Side-chain substitutions in an antibody Fv against HypA

The target was the hydrogenase maturation factor HypA from Methylobacter tundripaludum.

Target sequence: MHEMSLCESILQVLEQQAEAQQYSKVKTVWLEIGALASVETEALRFSFDVVMQGSLADHAQLEIIEVPGQAWCMPCSRNVVVQQLYDLCPHCGSHQLQVNSGDQMRIKELEVE

Starting Fv, numbered sequentially along each chain: VH: QVQLVQSGAEVKKPGSSVKVSCKASGGTLSNYSISWVRQAPGQGLEWMGWIFPKLGDTNYAQKFQGRVIITADESSNTAYMELNSLKSEDTAVYYCAKGNGVDPDGLIIRGLNPLAIWGQGTMVTVSS VL: DIVLTQTPLSLPVSLGDQASISCRSSQSLVSSFGNTYLHWYLQKPGQSPKLLIYKVSNRFSGVPDRFSGSGSGTDFTLKISRVEAEDLGVYFCSQSLEYDVFTFGAGTKLELK

All structures and binding effects here were computed rather than measured, and could be mistaken.

The first round made heavy Leu112→Lys, and the predicted verdict was improved binding. In CDR-H3, the leucine had rested against target Tyr23 and Val112. The lysine lay against target Glu113 instead, and its positive charge plausibly suited that acidic end of the strand. The pose also shifted: light Ser31 gained a hydrogen bond to target Glu113, light Phe33 moved from target Trp30 to Lys25, and heavy Leu107 reached target Gln17 as heavy Asp103 left it. The benefit may therefore have come partly from the new arrangement. This variant became the working design.

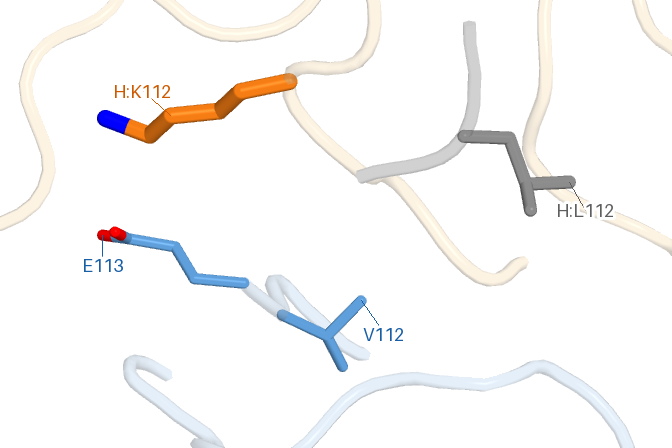
Heavy Leu112→Lys near target Val112 and Glu113, with the old binder laid onto the new pose; in close-ups the old side chain is gray, the new one orange and target residues blue. Here and below, any dashes link polar atoms that lie close in one sampled model; only those that persist from model to model count as bonds in the text.

For heavy Ile109→Arg, predicted binding was far lower than for the working design. This CDR-H3 isoleucine had nestled among target Gln17 and Gln21 on a helix, Tyr23 on a loop and Val112 on a strand. With arginine, the complex could not be modelled reliably. A long, charged side chain probably fitted poorly where a compact hydrophobic one had bridged those elements.

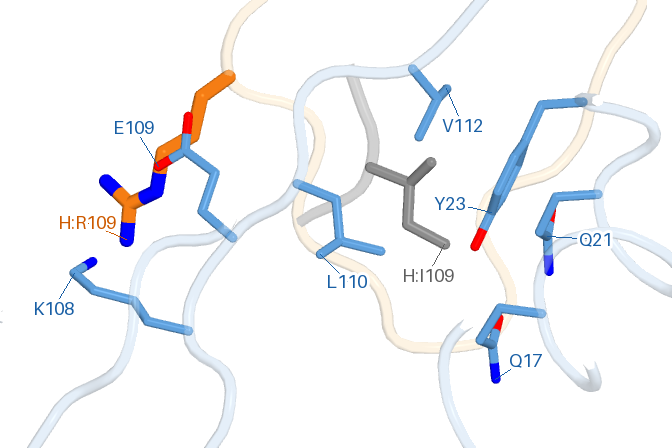
Heavy Ile109→Arg laid onto the earlier design's pose, near target Gln17, Gln21, Tyr23 and Val112.

With light Phe33→Lys, the computed binding outlook was strongly negative. The CDR-L1 phenylalanine had covered target Lys25, Val26, Lys27 and Glu113, and its replacement left no trustworthy pose. An aromatic ring can lie along the hydrocarbon stems of lysines, whereas another lysine would remove that flat surface and bring like charges together.

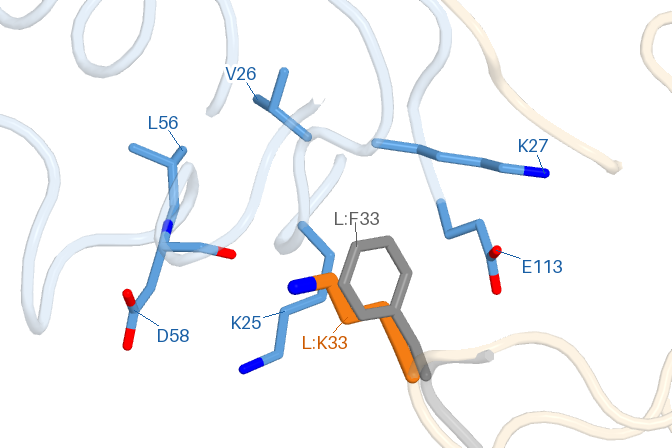
Light Phe33→Lys laid onto the earlier design's pose, near target Lys25, Val26, Lys27 and Glu113.

Light Phe33→His brought predicted binding down relative to the working design. Histidine still touched target Lys25 and Glu113 and added a hydrogen bond to the latter, but no longer reached Val26 or Lys27. Heavy Asp103 also regained target Gln17. The new polar contacts apparently did not make up for the smaller ring's reduced coverage.

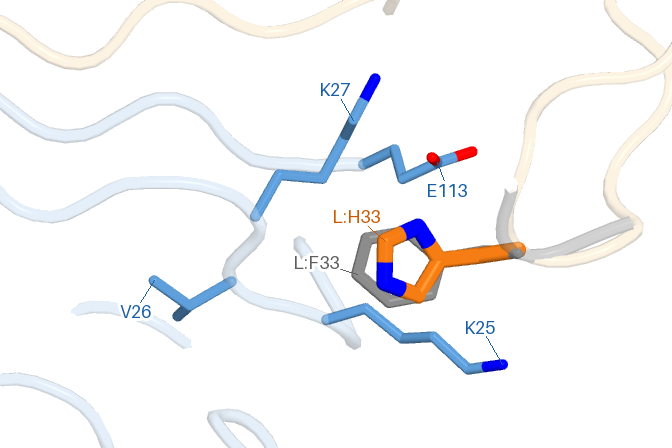
Light Phe33→His with target Lys25, Val26, Lys27 and Glu113.

Modelled engagement of the target waned with light Tyr37→Asp. The CDR-L1 tyrosine had leaned on target Glu113 and hydrogen bonded to it, while aspartate placed a negative charge close to that carboxylate. Heavy Leu107, Arg110 and Lys112 lost contact with target Lys108, Glu109 and Glu113 respectively, although light Tyr54 and Phe60 picked up target Gln22. Repulsion and the missing hydrogen bond were the likely causes.

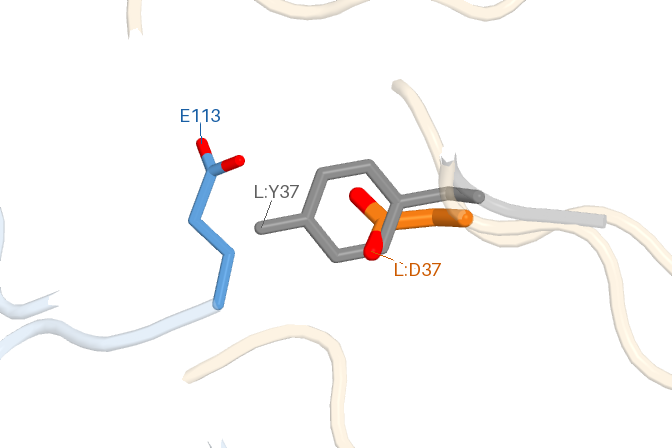
Light Tyr37→Asp beside target Glu113, with the old binder laid onto the new pose.

The predicted verdict on light Ser31→Thr was essentially steady binding. Threonine preserved this CDR-L1 position's hydrogen bond to target Glu113 and added some packing against it, and heavy Asn113 gained a hydrogen bond to the backbone of target Gln21. Either small hydroxyl side chain seemed to serve. The working design kept serine, with heavy Leu112→Lys still its only substitution.

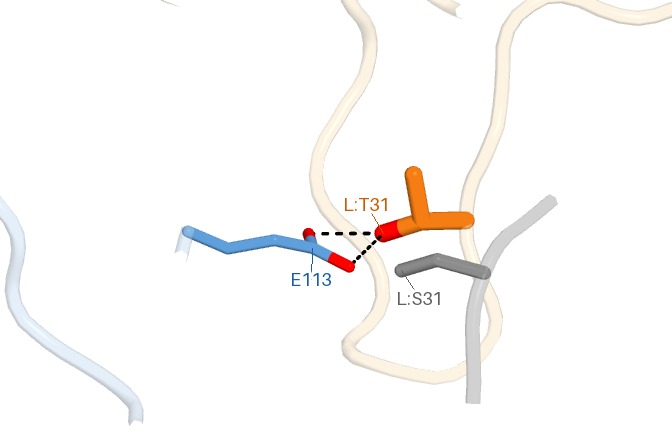
Light Ser31→Thr beside target Glu113.

For heavy Gly111→Ser, predicted binding was far higher. Both glycine and serine at this CDR-H3 position only grazed target Val112, and the contact gained elsewhere was light Tyr99 against target Lys27. The contacts did little to explain so large an effect. Serine has less backbone freedom than glycine and may have steadied the loop beside heavy Arg110, whose backbone paired with the target strand. The substitution joined heavy Leu112→Lys in the working design.

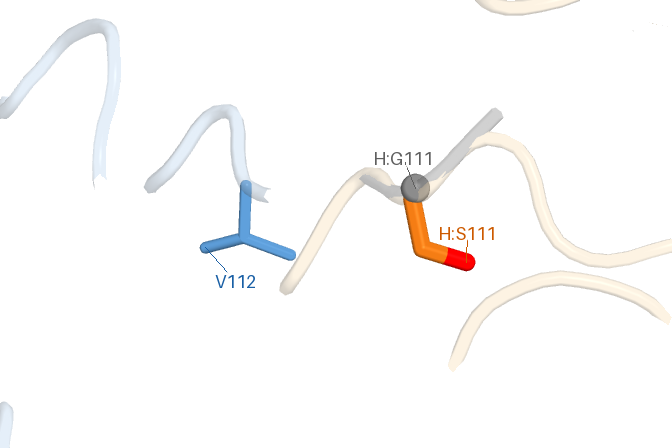
Heavy Gly111→Ser beside target Val112.

With heavy Gly106→Ser, the computed outlook was strongly negative against this updated working design. Like the glycine, the serine merely brushed target Arg106 and Lys108. However, the pose shifted, and heavy Ile109 lost target Gln17, Tyr23 and Val112, while heavy Tyr32 gained a hydrogen bond to target Gln21. This part of CDR-H3 may have needed a backbone shape that glycine adopts more easily. The same exchange thus had opposite effects at two places in one loop.

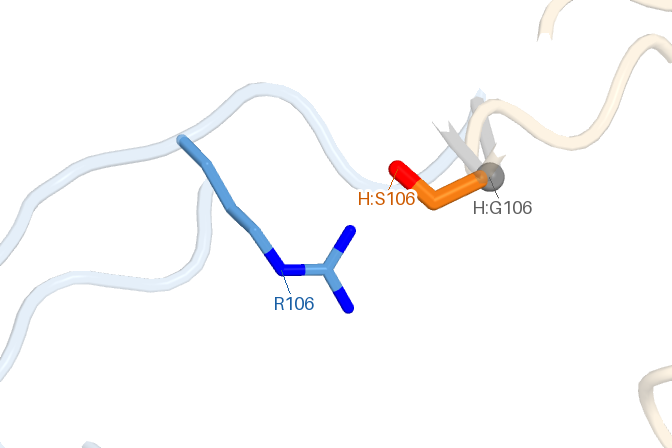
Heavy Gly106→Ser beside target Arg106.

Light Phe33→Tyr lowered predicted binding relative to the working design. The ring stayed on target Lys25, Lys27 and Glu113, but traded packing against Val26 for a hydrogen bond to its backbone. As with histidine, an added hydrogen bond brought no net benefit. Together with the lysine result, this suggested that the patch preferred a wholly nonpolar ring.

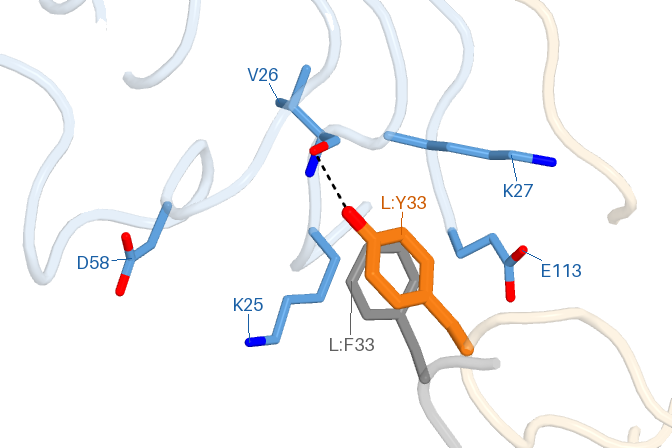
Light Phe33→Tyr with target Lys25, Val26, Lys27, Asp58 and Glu113.

Modelled engagement fell sharply with heavy Ile109→Tyr. Tyrosine kept target Gln17, Gln21 and Tyr23 but touched Leu110 in place of Val112. Heavy Leu107 lost target Gln17, light Asn35 lost its hydrogen bond to target Glu113, and light Tyr99 left target Lys27 while gaining a hydrogen bond to Glu111. The larger side chain seemed to be accommodated only at its neighbours' expense.

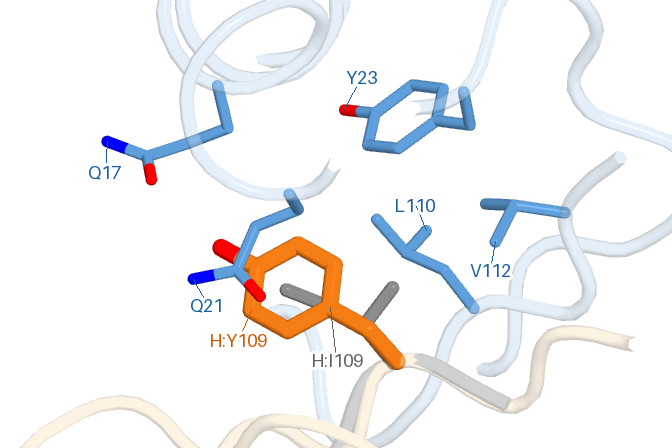
Heavy Ile109→Tyr among target Gln17, Gln21, Tyr23, Leu110 and Val112.

The predicted verdict on light Tyr99→Phe was much weaker binding. This CDR-L3 tyrosine had lain against target Lys27, Glu111 and Val112 and hydrogen bonded to the Val112 backbone. Phenylalanine, which lacks only the hydroxyl, held no consistent target contact, and the salt bridge that heavy Lys112 made with target Glu113 in the working design disappeared. The hydroxyl probably anchored the ring in place.

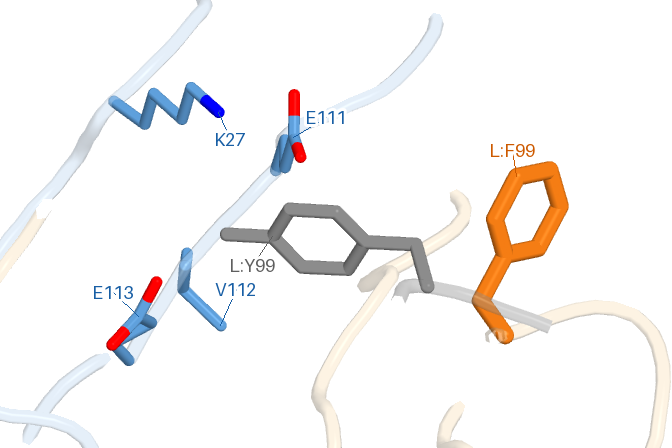
Light Tyr99→Phe near target Lys27, Glu111, Val112 and Glu113.

For heavy Asn113→His, predicted binding was far lower. Neither residue at this CDR-H3 position touched the target consistently, yet the pose moved. Heavy Leu107 and Ile109 lost target Gln17, and light Ser31 lost its hydrogen bond to target Glu113. New contacts joined heavy Val102 to target Gln21, light Phe33 to target Trp30 and light Lys55 to target Glu111. With no direct contact to explain the change, an effect on loop shape was one possibility.

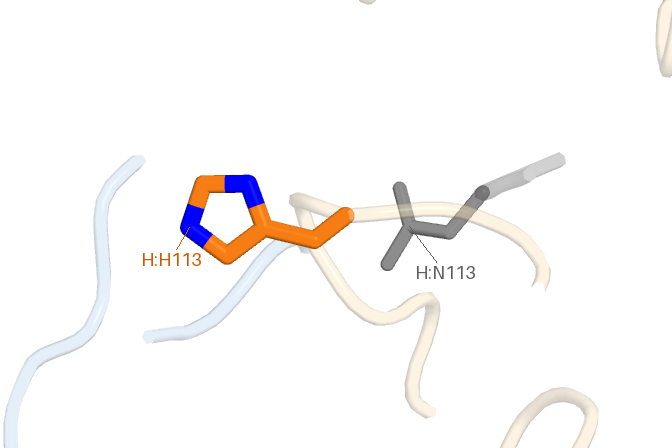
Heavy Asn113→His, with the old binder laid onto the new pose and no target residue near enough to draw.

With heavy Leu107→Tyr, the computed outlook was strongly negative. The CDR-H3 leucine had spanned target Gln17 on the helix and Ile107, Lys108, Glu109 and Leu110 on the strand. Tyrosine lost Gln17 and Glu109, and heavy Ile109 also came away from target Gln17. A large, rigid ring presumably fitted between helix and strand less well than a branched aliphatic group.

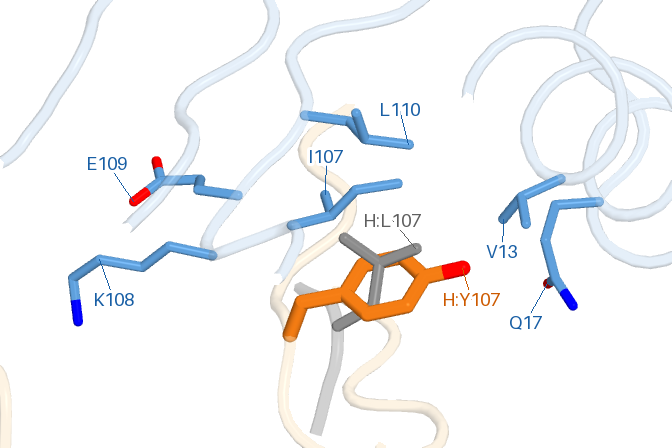
Heavy Leu107→Tyr with target Val13, Gln17 and Ile107 through Leu110.

Light Tyr99→Pro took predicted binding far below that of the working design. Proline only skimmed target Glu111, giving up the tyrosine's packing and its hydrogen bond to the target Val112 backbone. Heavy Lys112 again lost its salt bridge, and heavy Ile109 lost target Gln17. Both replacements at this position were consistent with a need for a hydroxyl held out on a long ring.

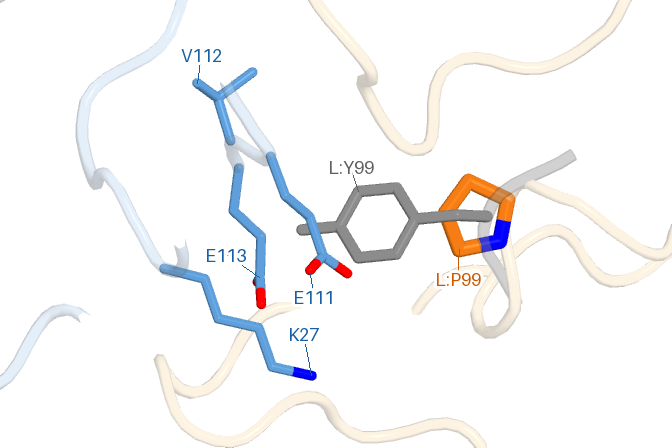
Light Tyr99→Pro near target Lys27, Glu111, Val112 and Glu113.

Modelled engagement dropped steeply with heavy Ile109→Gln. In place of the isoleucine's fit among target Gln17, Gln21, Tyr23 and Val112, no dependable pose emerged. Glutamine is neutral and moderate in size, so charge and bulk alone could not account for all the results here. The site appeared to need a side chain that was both compact and hydrophobic.

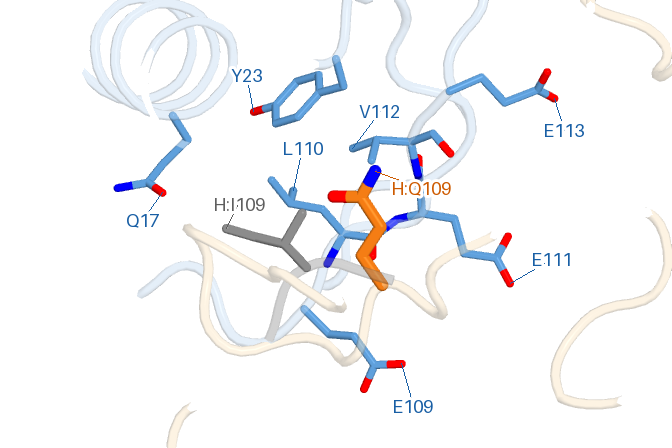
Heavy Ile109→Gln laid onto the earlier design's pose, near target Gln17, Tyr23 and Glu109 through Glu113.

The predicted verdict on heavy Asp103→Ser was weaker binding. In the working design, this CDR-H3 aspartate had both touched and hydrogen bonded to target Gln17. Serine scarcely reached it, and light Tyr99 lost its packing on target Lys27 and Val112. The shorter side chain was probably a poorer partner for the glutamine amide.

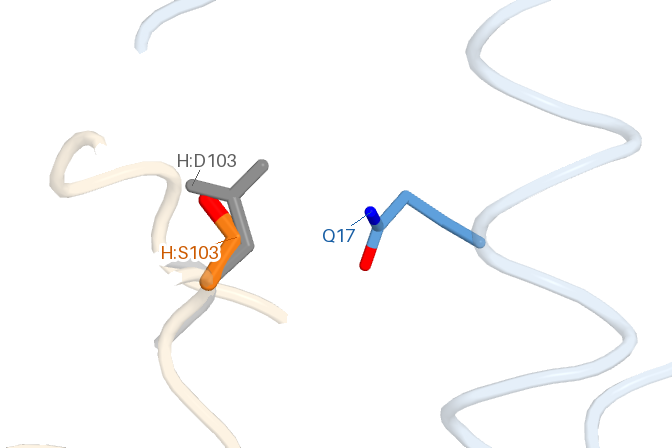
Heavy Asp103→Ser beside target Gln17.

The best design overall carried heavy Leu112→Lys and heavy Gly111→Ser. It was predicted to bind far better than the starting Fv, and its interface was modelled with confidence.

Final sequence: VH: QVQLVQSGAEVKKPGSSVKVSCKASGGTLSNYSISWVRQAPGQGLEWMGWIFPKLGDTNYAQKFQGRVIITADESSNTAYMELNSLKSEDTAVYYCAKGNGVDPDGLIIRSKNPLAIWGQGTMVTVSS VL: DIVLTQTPLSLPVSLGDQASISCRSSQSLVSSFGNTYLHWYLQKPGQSPKLLIYKVSNRFSGVPDRFSGSGSGTDFTLKISRVEAEDLGVYFCSQSLEYDVFTFGAGTKLELK

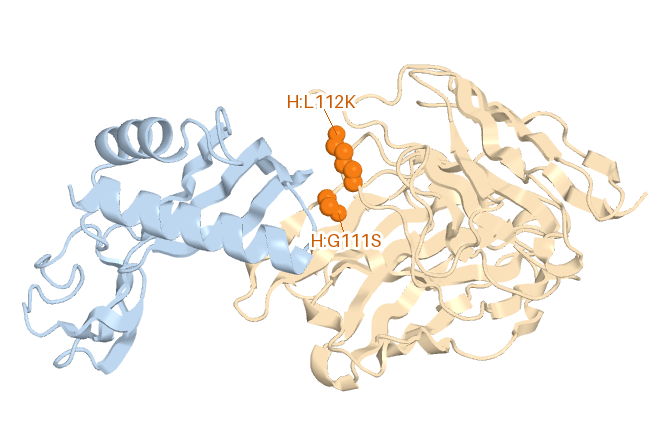
The whole final complex, with the target pale blue, the binder pale orange and the side chains that differ from the start as orange spheres.

For this target, the predictions favored a CDR-H3 paired along the last strand, with the backbones of heavy Ile108 and Arg110 hydrogen bonded to target Lys108, Leu110 and Val112. Between that strand and the helix they favored branched hydrophobic side chains at heavy 107 and 109, with aspartate at heavy 103 to meet target Gln17. Positive charges complemented the strand's acids, heavy Arg110 at target Glu109 and heavy Lys112 at target Glu113. The latter glutamate also took hydrogen bonds from light Asn35, light Tyr37 and a serine or threonine at light 31. Phenylalanine was preferred at light 33, over target Lys25 to Lys27, and tyrosine at light 99, where it reached the target Val112 backbone.

Positions with little direct contact mattered too, with the predictions favoring glycine at heavy 106, serine at heavy 111 and asparagine at heavy 113. They argued against negative charge beside target Glu113, polar or bulky replacements at heavy 109, tyrosine at heavy 107, added polarity at light 33 and loss of the hydroxyl at light 99.